Side-chain swaps in a minibinder against a DUF2155 protein

The target was a DUF2155 domain-containing protein from Nitrospirota: MYKRFIILTLLVTAITGLSSCSKKESPPPEPPKEQSSTMQDHPDHVDIQMPPAEHMKVIIPADVKSKWKGVILTVTDKNDLVMKDYTVPISGSLTIPGSKIEVKAGDFLPDLKIDGNIYTTSSSDLLNPAIYIIVNEGGKEIFSGWLFQKFPNIHPFKHQRFGITLKEPVTSL

The starting design was a helical minibinder of 67 residues: QSDEEIDDIEDLKELIKMISGLSDEDVEEILEEVKKDYPFEFRDIDNSDLFYFLLSLIRRFMRRRSQ

Predicted starting complex, target first:
Amino acid sequence: MYKRFIILTLLVTAITGLSSCSKKESPPPEPPKEQSSTMQDHPDHVDIQMPPAEHMKVIIPADVKSKWKGVILTVTDKNDLVMKDYTVPISGSLTIPGSKIEVKAGDFLPDLKIDGNIYTTSSSDLLNPAIYIIVNEGGKEIFSGWLFQKFPNIHPFKHQRFGITLKEPVTSL
Amino acid sequence: QSDEEIDDIEDLKELIKMISGLSDEDVEEILEEVKKDYPFEFRDIDNSDLFYFLLSLIRRFMRRRSQ
Repeated sequence: MYKRFIILTLLVTAITGLSSCSKKESPPPEPPKEQSSTMQDHPDHVDIQMPPAEHMKVIIPADVKSKWKGVILTVTDKNDLVMKDYTVPISGSLTIPGSKIEVKAGDFLPDLKIDGNIYTTSSSDLLNPAIYIIVNEGGKEIFSGWLFQKFPNIHPFKHQRFGITLKEPVTSL
Repeated sequence: QSDEEIDDIEDLKELIKMISGLSDEDVEEILEEVKKDYPFEFRDIDNSDLFYFLLSLIRRFMRRRSQ
């Protein structure tokens, strides 16, 4: 468990990062970043801004896990603003008709909580419902993460044509 | 833009409280730390990297509370 420093160090961003300054080398014509690159143009290509990929785990009490069988996802087609609801089994998938978009549903948590590297739920009540999804387009993963029913603006799926939101879970398919 | 930014920040505060159990004061402290270290405006928080940073900051804050 070494995230204590690695995340902060990753941080280049943290203390330094954003300024693209490193050690105060005497101001050479080129920044002393040793990365020998320009300060940056849009260095989002700095893939290392992400924290180390920790293996997050999902732990669900058995009675909660057995209760929920699927979720209803609302898919909005931005070309015509039509919204359609799809029932997707947990651990199942949906291919959006007329597209190459496949949405895989992972775990559902009725009241998402974090505890260290663990996602869990503190209740069987729908206090903070969340579904984990993976979205592929043409066989390439373009999104993965939690969709929050009550906070659709936080970590939303973004796509030129489709919106995907969590409407509600279901106890039967 | 500023109205959307305010709404996103309030949603973020509420979500942090719900997932962590932290108080309003603790959430404000975390958000101030993020604003200082990552001067992104929160109106575009659909970046999964930012989401991971928020989770790691919450975890760090909760550890400090337990000490």

The site centred on target strands bearing L112, I114, Y119 and F148, and a loop bearing F151, I154 and H155. Binder helix 1 met it with D11, L12, E14, L15, M18 and I19, while helix 4 supplied S48, F51, Y52, L55, I58 and R59. All structures were computed, and every change in binding came from a prediction model's rating of the interface, not from measurement.

Each trial was compared with the reference, the best design up to that point. Swaps are always in the binder, and any residue numbered above 67 is the target's.

1. L15D+I19T scored far below the reference, and the model could not place the binder with confidence. In helix 1, L15 had nestled against target F148, F151 and I154, while I19 had touched L112 and made a backbone hydrogen bond with I114. Burying a charged aspartate among those nonpolar residues would be costly, though the polar threonine may have shared the blame.

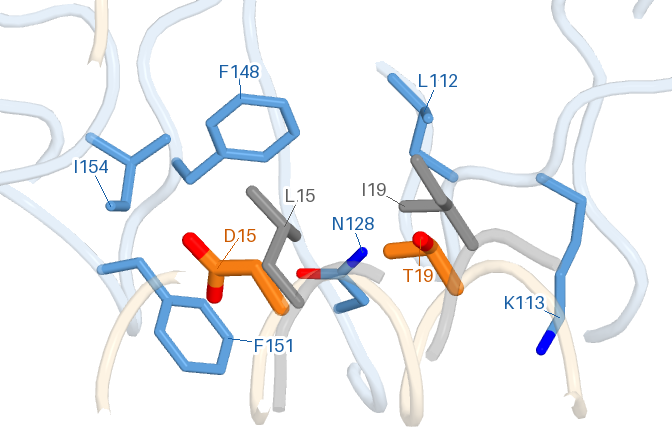
L15D+I19T laid onto the earlier pose near target L112, F148, F151 and I154, with old side chains gray, new ones orange and target residues blue. Throughout, dashed lines are the polar contacts of just the one model drawn; the discussion ignores those that don't recur across predictions.

2. L12I+I19A was predicted to bind more tightly and became the reference. I12 touched target I154 as leucine had. A19 kept the backbone hydrogen bond with I114 and now rested against that residue as well as L112. A smaller side chain may have let helix 1 settle closer to the strand, but neither swap was tested alone.

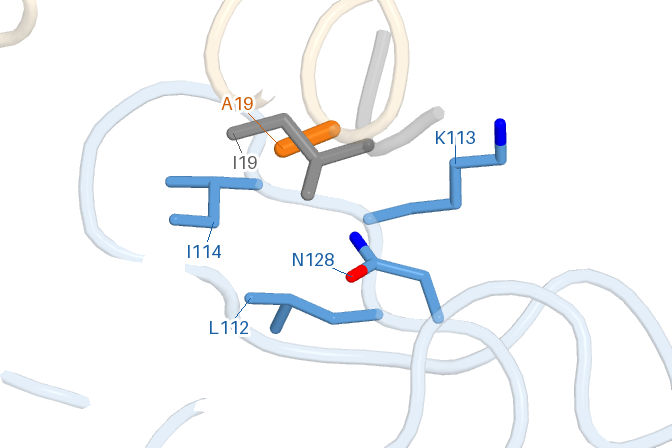
I19A beside target L112, K113, I114 and N128.

3. With M18I+F51Y, predicted affinity decreased sharply. I18 retained methionine's backbone hydrogen bond to target K113 and its contacts with N128 and F151. Y51, in helix 4, stayed against F148 and I154 and added H155. These contacts did not explain the drop, though a β-branched residue in a helix or a hydroxyl in a nonpolar patch could each carry a cost.

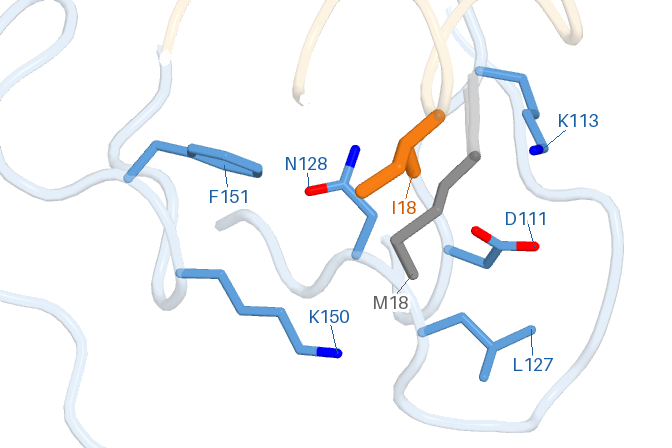
M18I beside target K113, L127, N128 and F151.

4. L15V+M18H+S56W came out far behind in the prediction. V15 kept leucine's partners with a shorter side chain. H18 gained a hydrogen bond to target D111 but left F151, and W56 in helix 4 reached target P51, where serine had only grazed target I48. Binder N47 also bonded to the N153 backbone. Thinner nonpolar cover around F151 may have outweighed these gains.

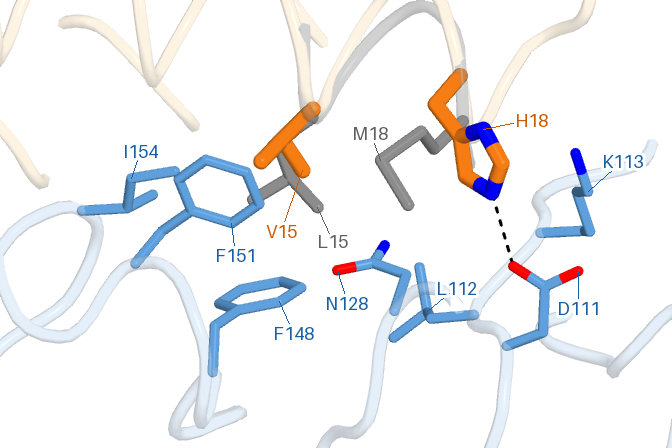
M18H and L15V near target D111, K113, F148 and F151, with the old binder laid onto the new pose.

5. M18L+Y52W was less likely to bind, by the model. L18 preserved methionine's contacts. In helix 4, Y52 had lain against target P51 and H155, whereas the larger tryptophan met target M50, I114 and Y119. That relocation made W52 the likelier cause, although the swaps were not separated.

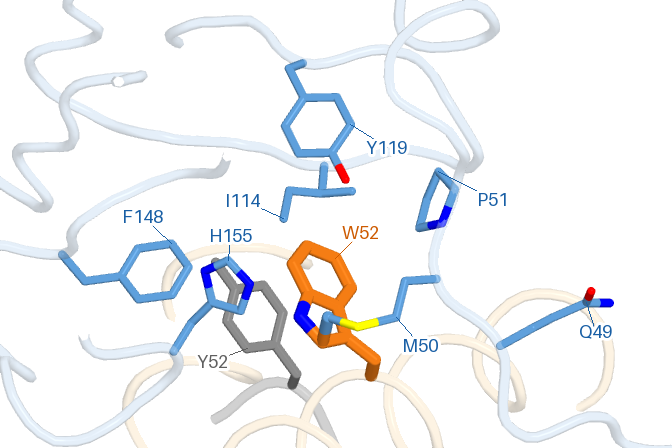
Y52W among target M50, P51, I114, Y119 and H155.

6. M18L+S48A+R59Q scored above the reference, and all three swaps were carried forward. L18 again kept methionine's contacts, and A48, well suited to a helix, stayed against target H155. R59 had no lasting partner in the reference, but Q59 hydrogen-bonded to the backbone of I114 and G116. As the binder resettled, its N47 engaged N153 and I154, its R63 formed a salt bridge with D115, and its Y52 left H155. The gain could not be assigned to one swap.

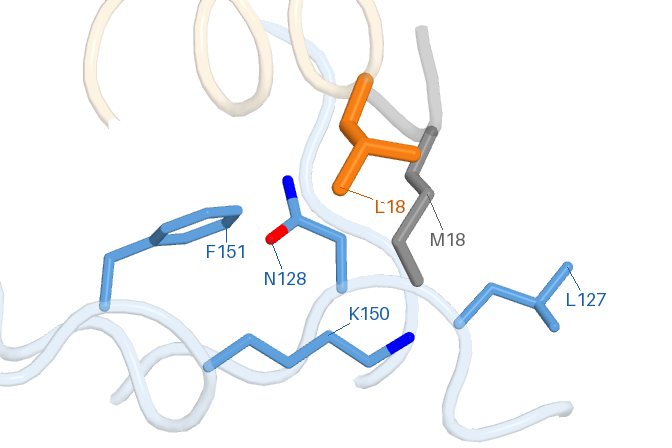
M18L beside target L127, N128, K150 and F151.

7. D37E+F51M was predicted to bind much more weakly. Position 37 in helix 2 stayed clear of the target. F51 had sat against I114 and I154, while methionine met F148, I154 and H155. Hydrogen bonds from binder D8 and D11 to N153, and from Q59 to I114, disappeared. A flexible chain probably filled this space less well than a flat ring.

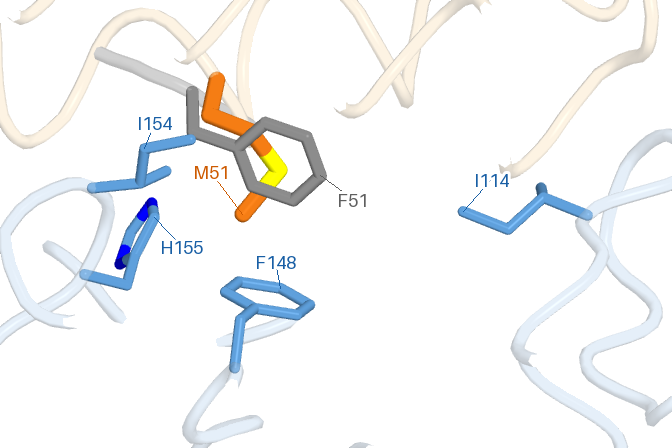
F51M among target I114, F148, I154 and H155.

8. Predicted affinity fell steeply with I12L+F40M. Restoring leucine at 12 kept the I154 contact, and position 40 in helix 3 had no regular target partner before or after. Yet binder D8 and D11 lost N153, and Q59 lost I114. The swapped residues' own contacts offered no explanation, so altered packing within the binder was one possibility.

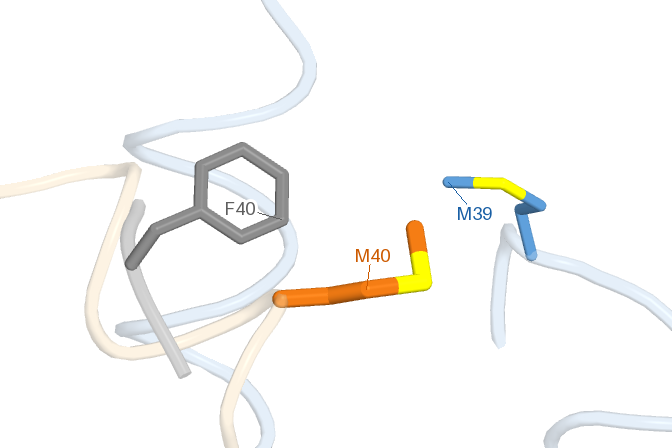
F40M near target M39, with the old binder laid onto the new pose.

9. D44S+I45L+N47V scored about level with the reference and was not kept. Positions 44 and 45, just before helix 4, left target F5, and L45 brushed target I48. V47 still touched I154 but gave up asparagine's hydrogen bond to the N153 backbone. The binder's D8 bond to N153 and D46 salt bridge to K158 also went, suggesting that these polar links were dispensable here.

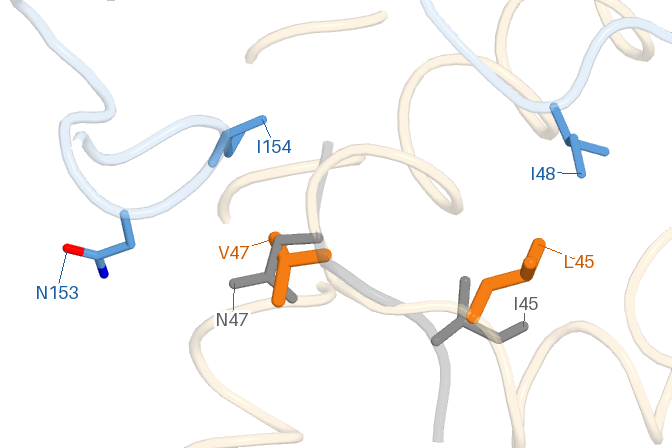
N47V and I45L near target I48, N153 and I154, with the old binder laid onto the new pose.

10. A48M+L55E was far less likely to bind, by the model. M48 touched target H155 as alanine had. E55 kept leucine's contact with I114 and added a hydrogen bond to Y119, but binder D8 and D11 lost N153, and Q59 lost I114. The new bond may not have repaid the cost of placing a charge against I114, and methionine's bulk may also have hurt.

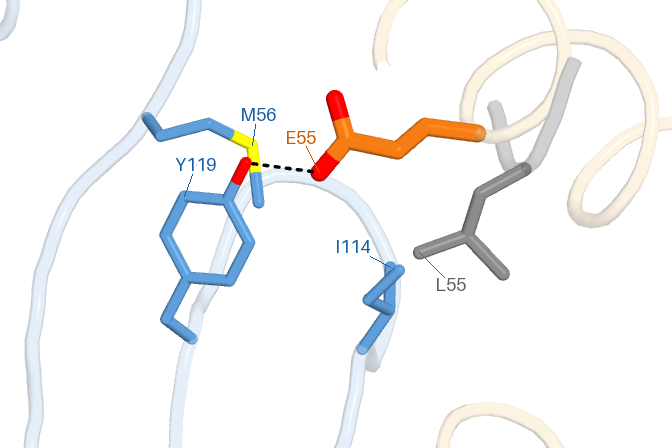
L55E near target M56, I114 and Y119, with the old binder laid onto the new pose.

11. Y38M+N47Y finished well behind in the prediction. Loop position 38 had no persistent target contact in either form. Y47 lost both the N153 hydrogen bond and the I154 contact, and binder R63 parted from D115. Since valine had been tolerated at 47 without that bond, the ring's size or its departure from I154 seemed the likelier problem.

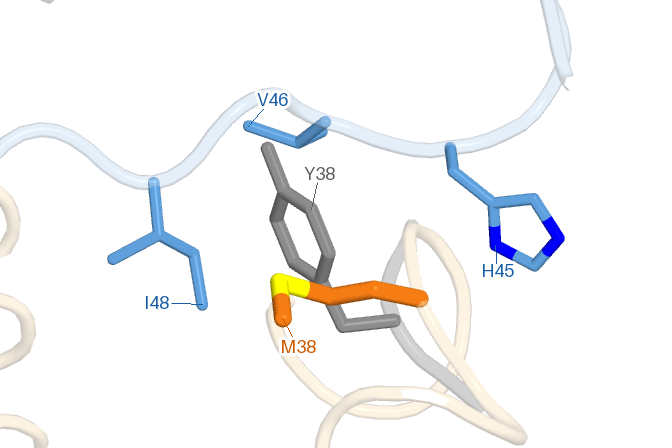
Y38M near target H45, V46 and I48, with the old binder laid onto the new pose.

12. N47Y+Y52F+F53Y scored far below the reference. Y47 again came away from the target. F52, lacking tyrosine's hydroxyl, moved from target M50 and Y119 to H155, and Y53 lost phenylalanine's contact with target I48. Binder D8, D11 and R63 lost their polar links too. With so much of helix 4 disturbed, no swap could be singled out.

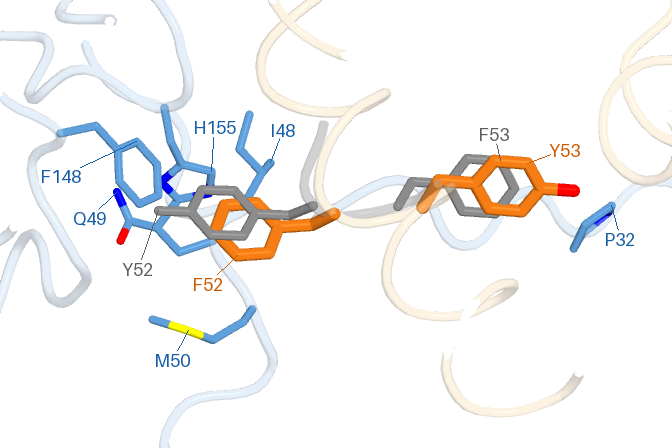
Y52F and F53Y near target I48, M50, F148 and H155, with the old binder laid onto the new pose.

13. D11L+Y52W brought a large decrease in predicted affinity. L11 stayed on target F151 but could not replace aspartate's hydrogen bond to N153. W52 added I114 to tyrosine's partners, target M50 and Y119, while binder D8 and N47 detached from the N153 region. The bigger ring may have displaced the binder, in keeping with trial 5.

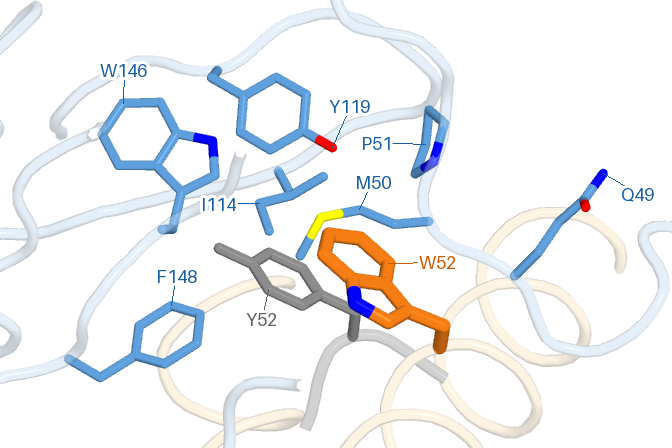
Y52W among target M50, I114, Y119, W146 and F148.

14. D11K+L15E+N47M came out far behind in the prediction, with no reliable binding arrangement. The swaps reversed the charge beside target F151 and N153, removed the amide that had bonded to the N153 backbone, and put a carboxylate where L15 had met F148, F151 and I154. As in trial 1, charge in that nonpolar cluster was a plausible cause.

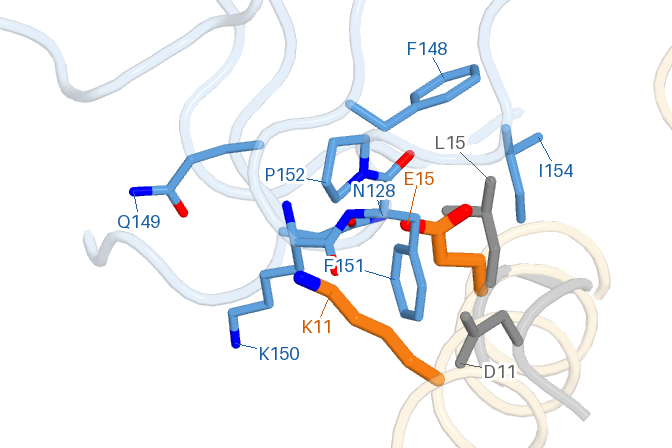
L15E and D11K laid onto the earlier pose near target F148, K150, F151 and I154.

15. A19E+L55I was predicted to bind far more weakly. E19 touched target K113 and I114 and bonded to the I114 backbone, but the pairing of the two backbones was gone. I55 only skimmed I114, which leucine had contacted firmly. Binder D8, D11 and R63 also lost their polar partners. Both swaps probably spoiled the close fit around I114.

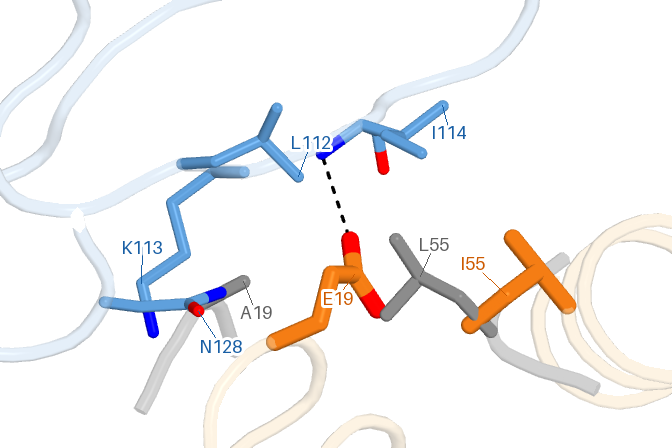
A19E and L55I near target L112, K113, I114 and N128.

16. The model rated F40L+Y52V+Q59A much less likely to bind. L40, like phenylalanine, stayed off the target. V52 kept target M50 but no longer reached Y119, and A59 could not make glutamine's bonds to I114 and G116. Binder D11 and N47 also lost N153. Shortening these helix 4 side chains may have left too little to seat the helix.

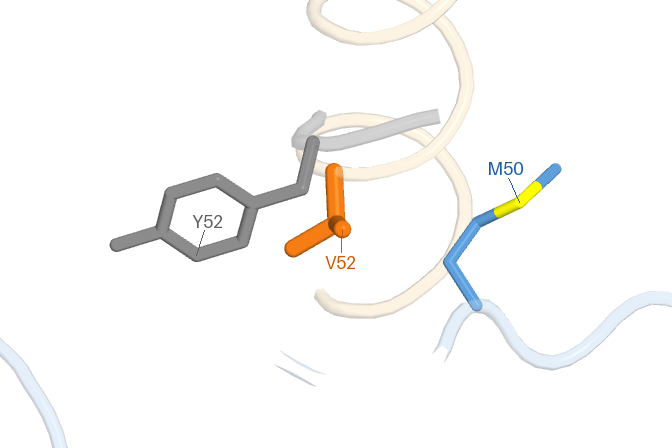
Y52V beside target M50, with the old binder laid onto the new pose.

17. Predicted affinity dropped greatly with I12V+Y52I+Q59I, and the binder docked differently. V12 still touched target I154, but I52 left target M50 and hardly reached Y119, while I59 lost glutamine's backbone partners. Branched aliphatic side chains seemed to offer neither tyrosine's reach nor glutamine's polarity.

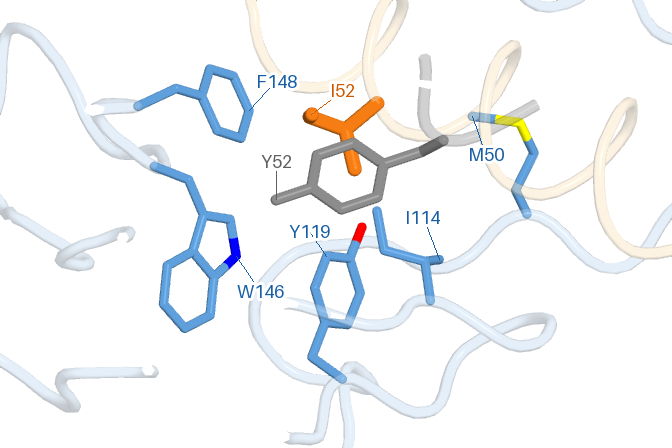
Y52I near target M50, I114, Y119, W146 and F148.

18. L15I+Y38Q+Y52W scored well below the reference. I15 kept target F148 and F151 but lost I154, and Q38 only brushed target V46. W52 held on to target M50, traded Y119 for target P51 and H155, and hydrogen-bonded to the histidine, while binder D11 lost N153. Leucine's shape probably suited position 15 better, and tryptophan at 52 again accompanied a decline.

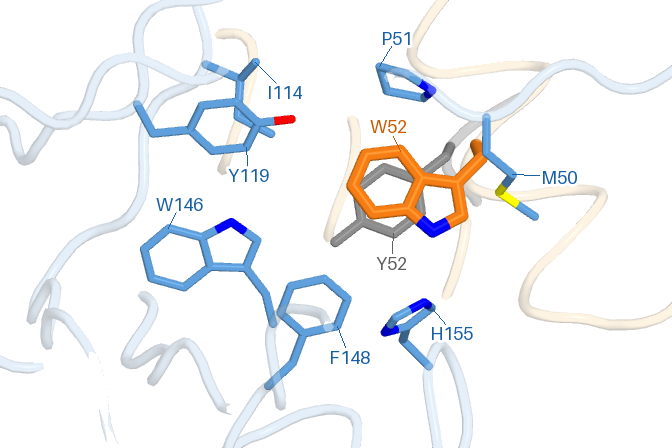
Y52W among target M50, P51, Y119, F148 and H155.

19. I45L+D49G+F53M came out ahead in the prediction and became the reference. L45 moved from target F5 to target I48, which G49 grazed much as aspartate had. M53 exchanged phenylalanine's contact with target I48 for target V46 and a backbone hydrogen bond with target D47. Binder Y52 gained target I48 and Q49, and binder S56 met target D47, although Q59 and R63 lost their polar links. Removing a charge and a rigid ring may have let this target loop lie along helix 4. I45L had also appeared in the neutral trial 9, so it may not have sufficed alone.

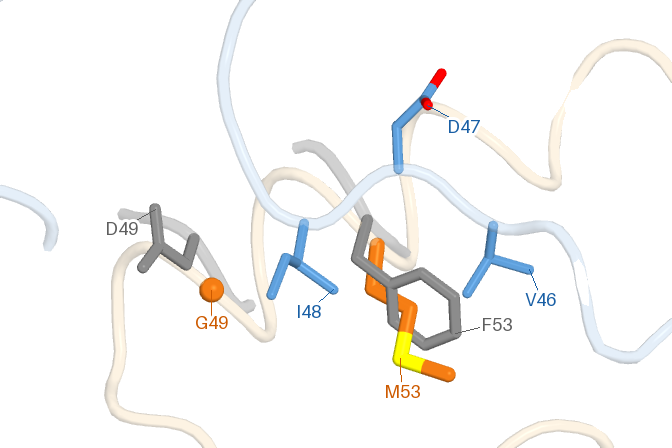
F53M and D49G near target V46, D47 and I48, with the old binder laid onto the new pose.

The best design, from trial 19, carried L12I+M18L+I19A+I45L+S48A+D49G+F53M+R59Q. It had a confidently modelled interface and was predicted to bind far more tightly than the start.

Its sequence was: QSDEEIDDIEDIKELIKLASGLSDEDVEEILEEVKKDYPFEFRDLDNAGLFYMLLSLIQRFMRRRSQ

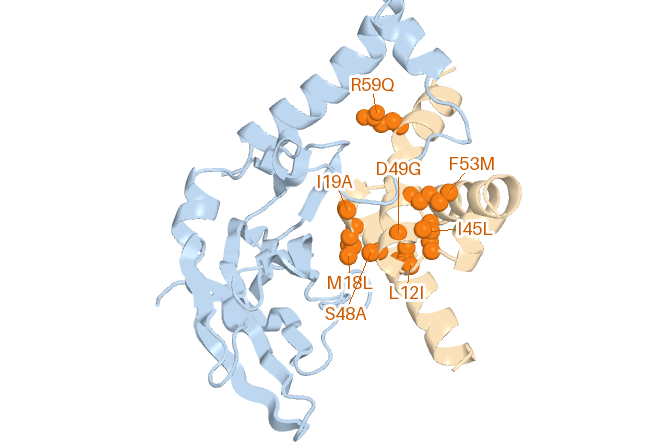
The final complex, with the target pale blue, the binder pale orange and side chains that differ from the start as orange spheres.

For this target, the predictions favored nonpolar cover for F148, F151 and I154, supplied by binder I12, L15, L18 and F51. At target I114 they favored a small A19, with its backbone paired to the strand, alongside L55. Near target I154 and H155, they favored a compact residue at binder position 47 and alanine at 48. Along the target loop from V46 to M50, the preferred set was binder L45, G49, Y52 and M53. Hydrogen bonds from binder D8, D11 and Q59 mattered less clearly, since the best design did without them.

The predictions disfavored variants with charge at binder positions 15, 19 or 55, tyrosine at 47, or any tested replacement of L15, F51 or Y52. Extra contacts or hydrogen bonds did not by themselves signal tighter predicted binding. Because every trial combined swaps, these preferences are inferences from combinations.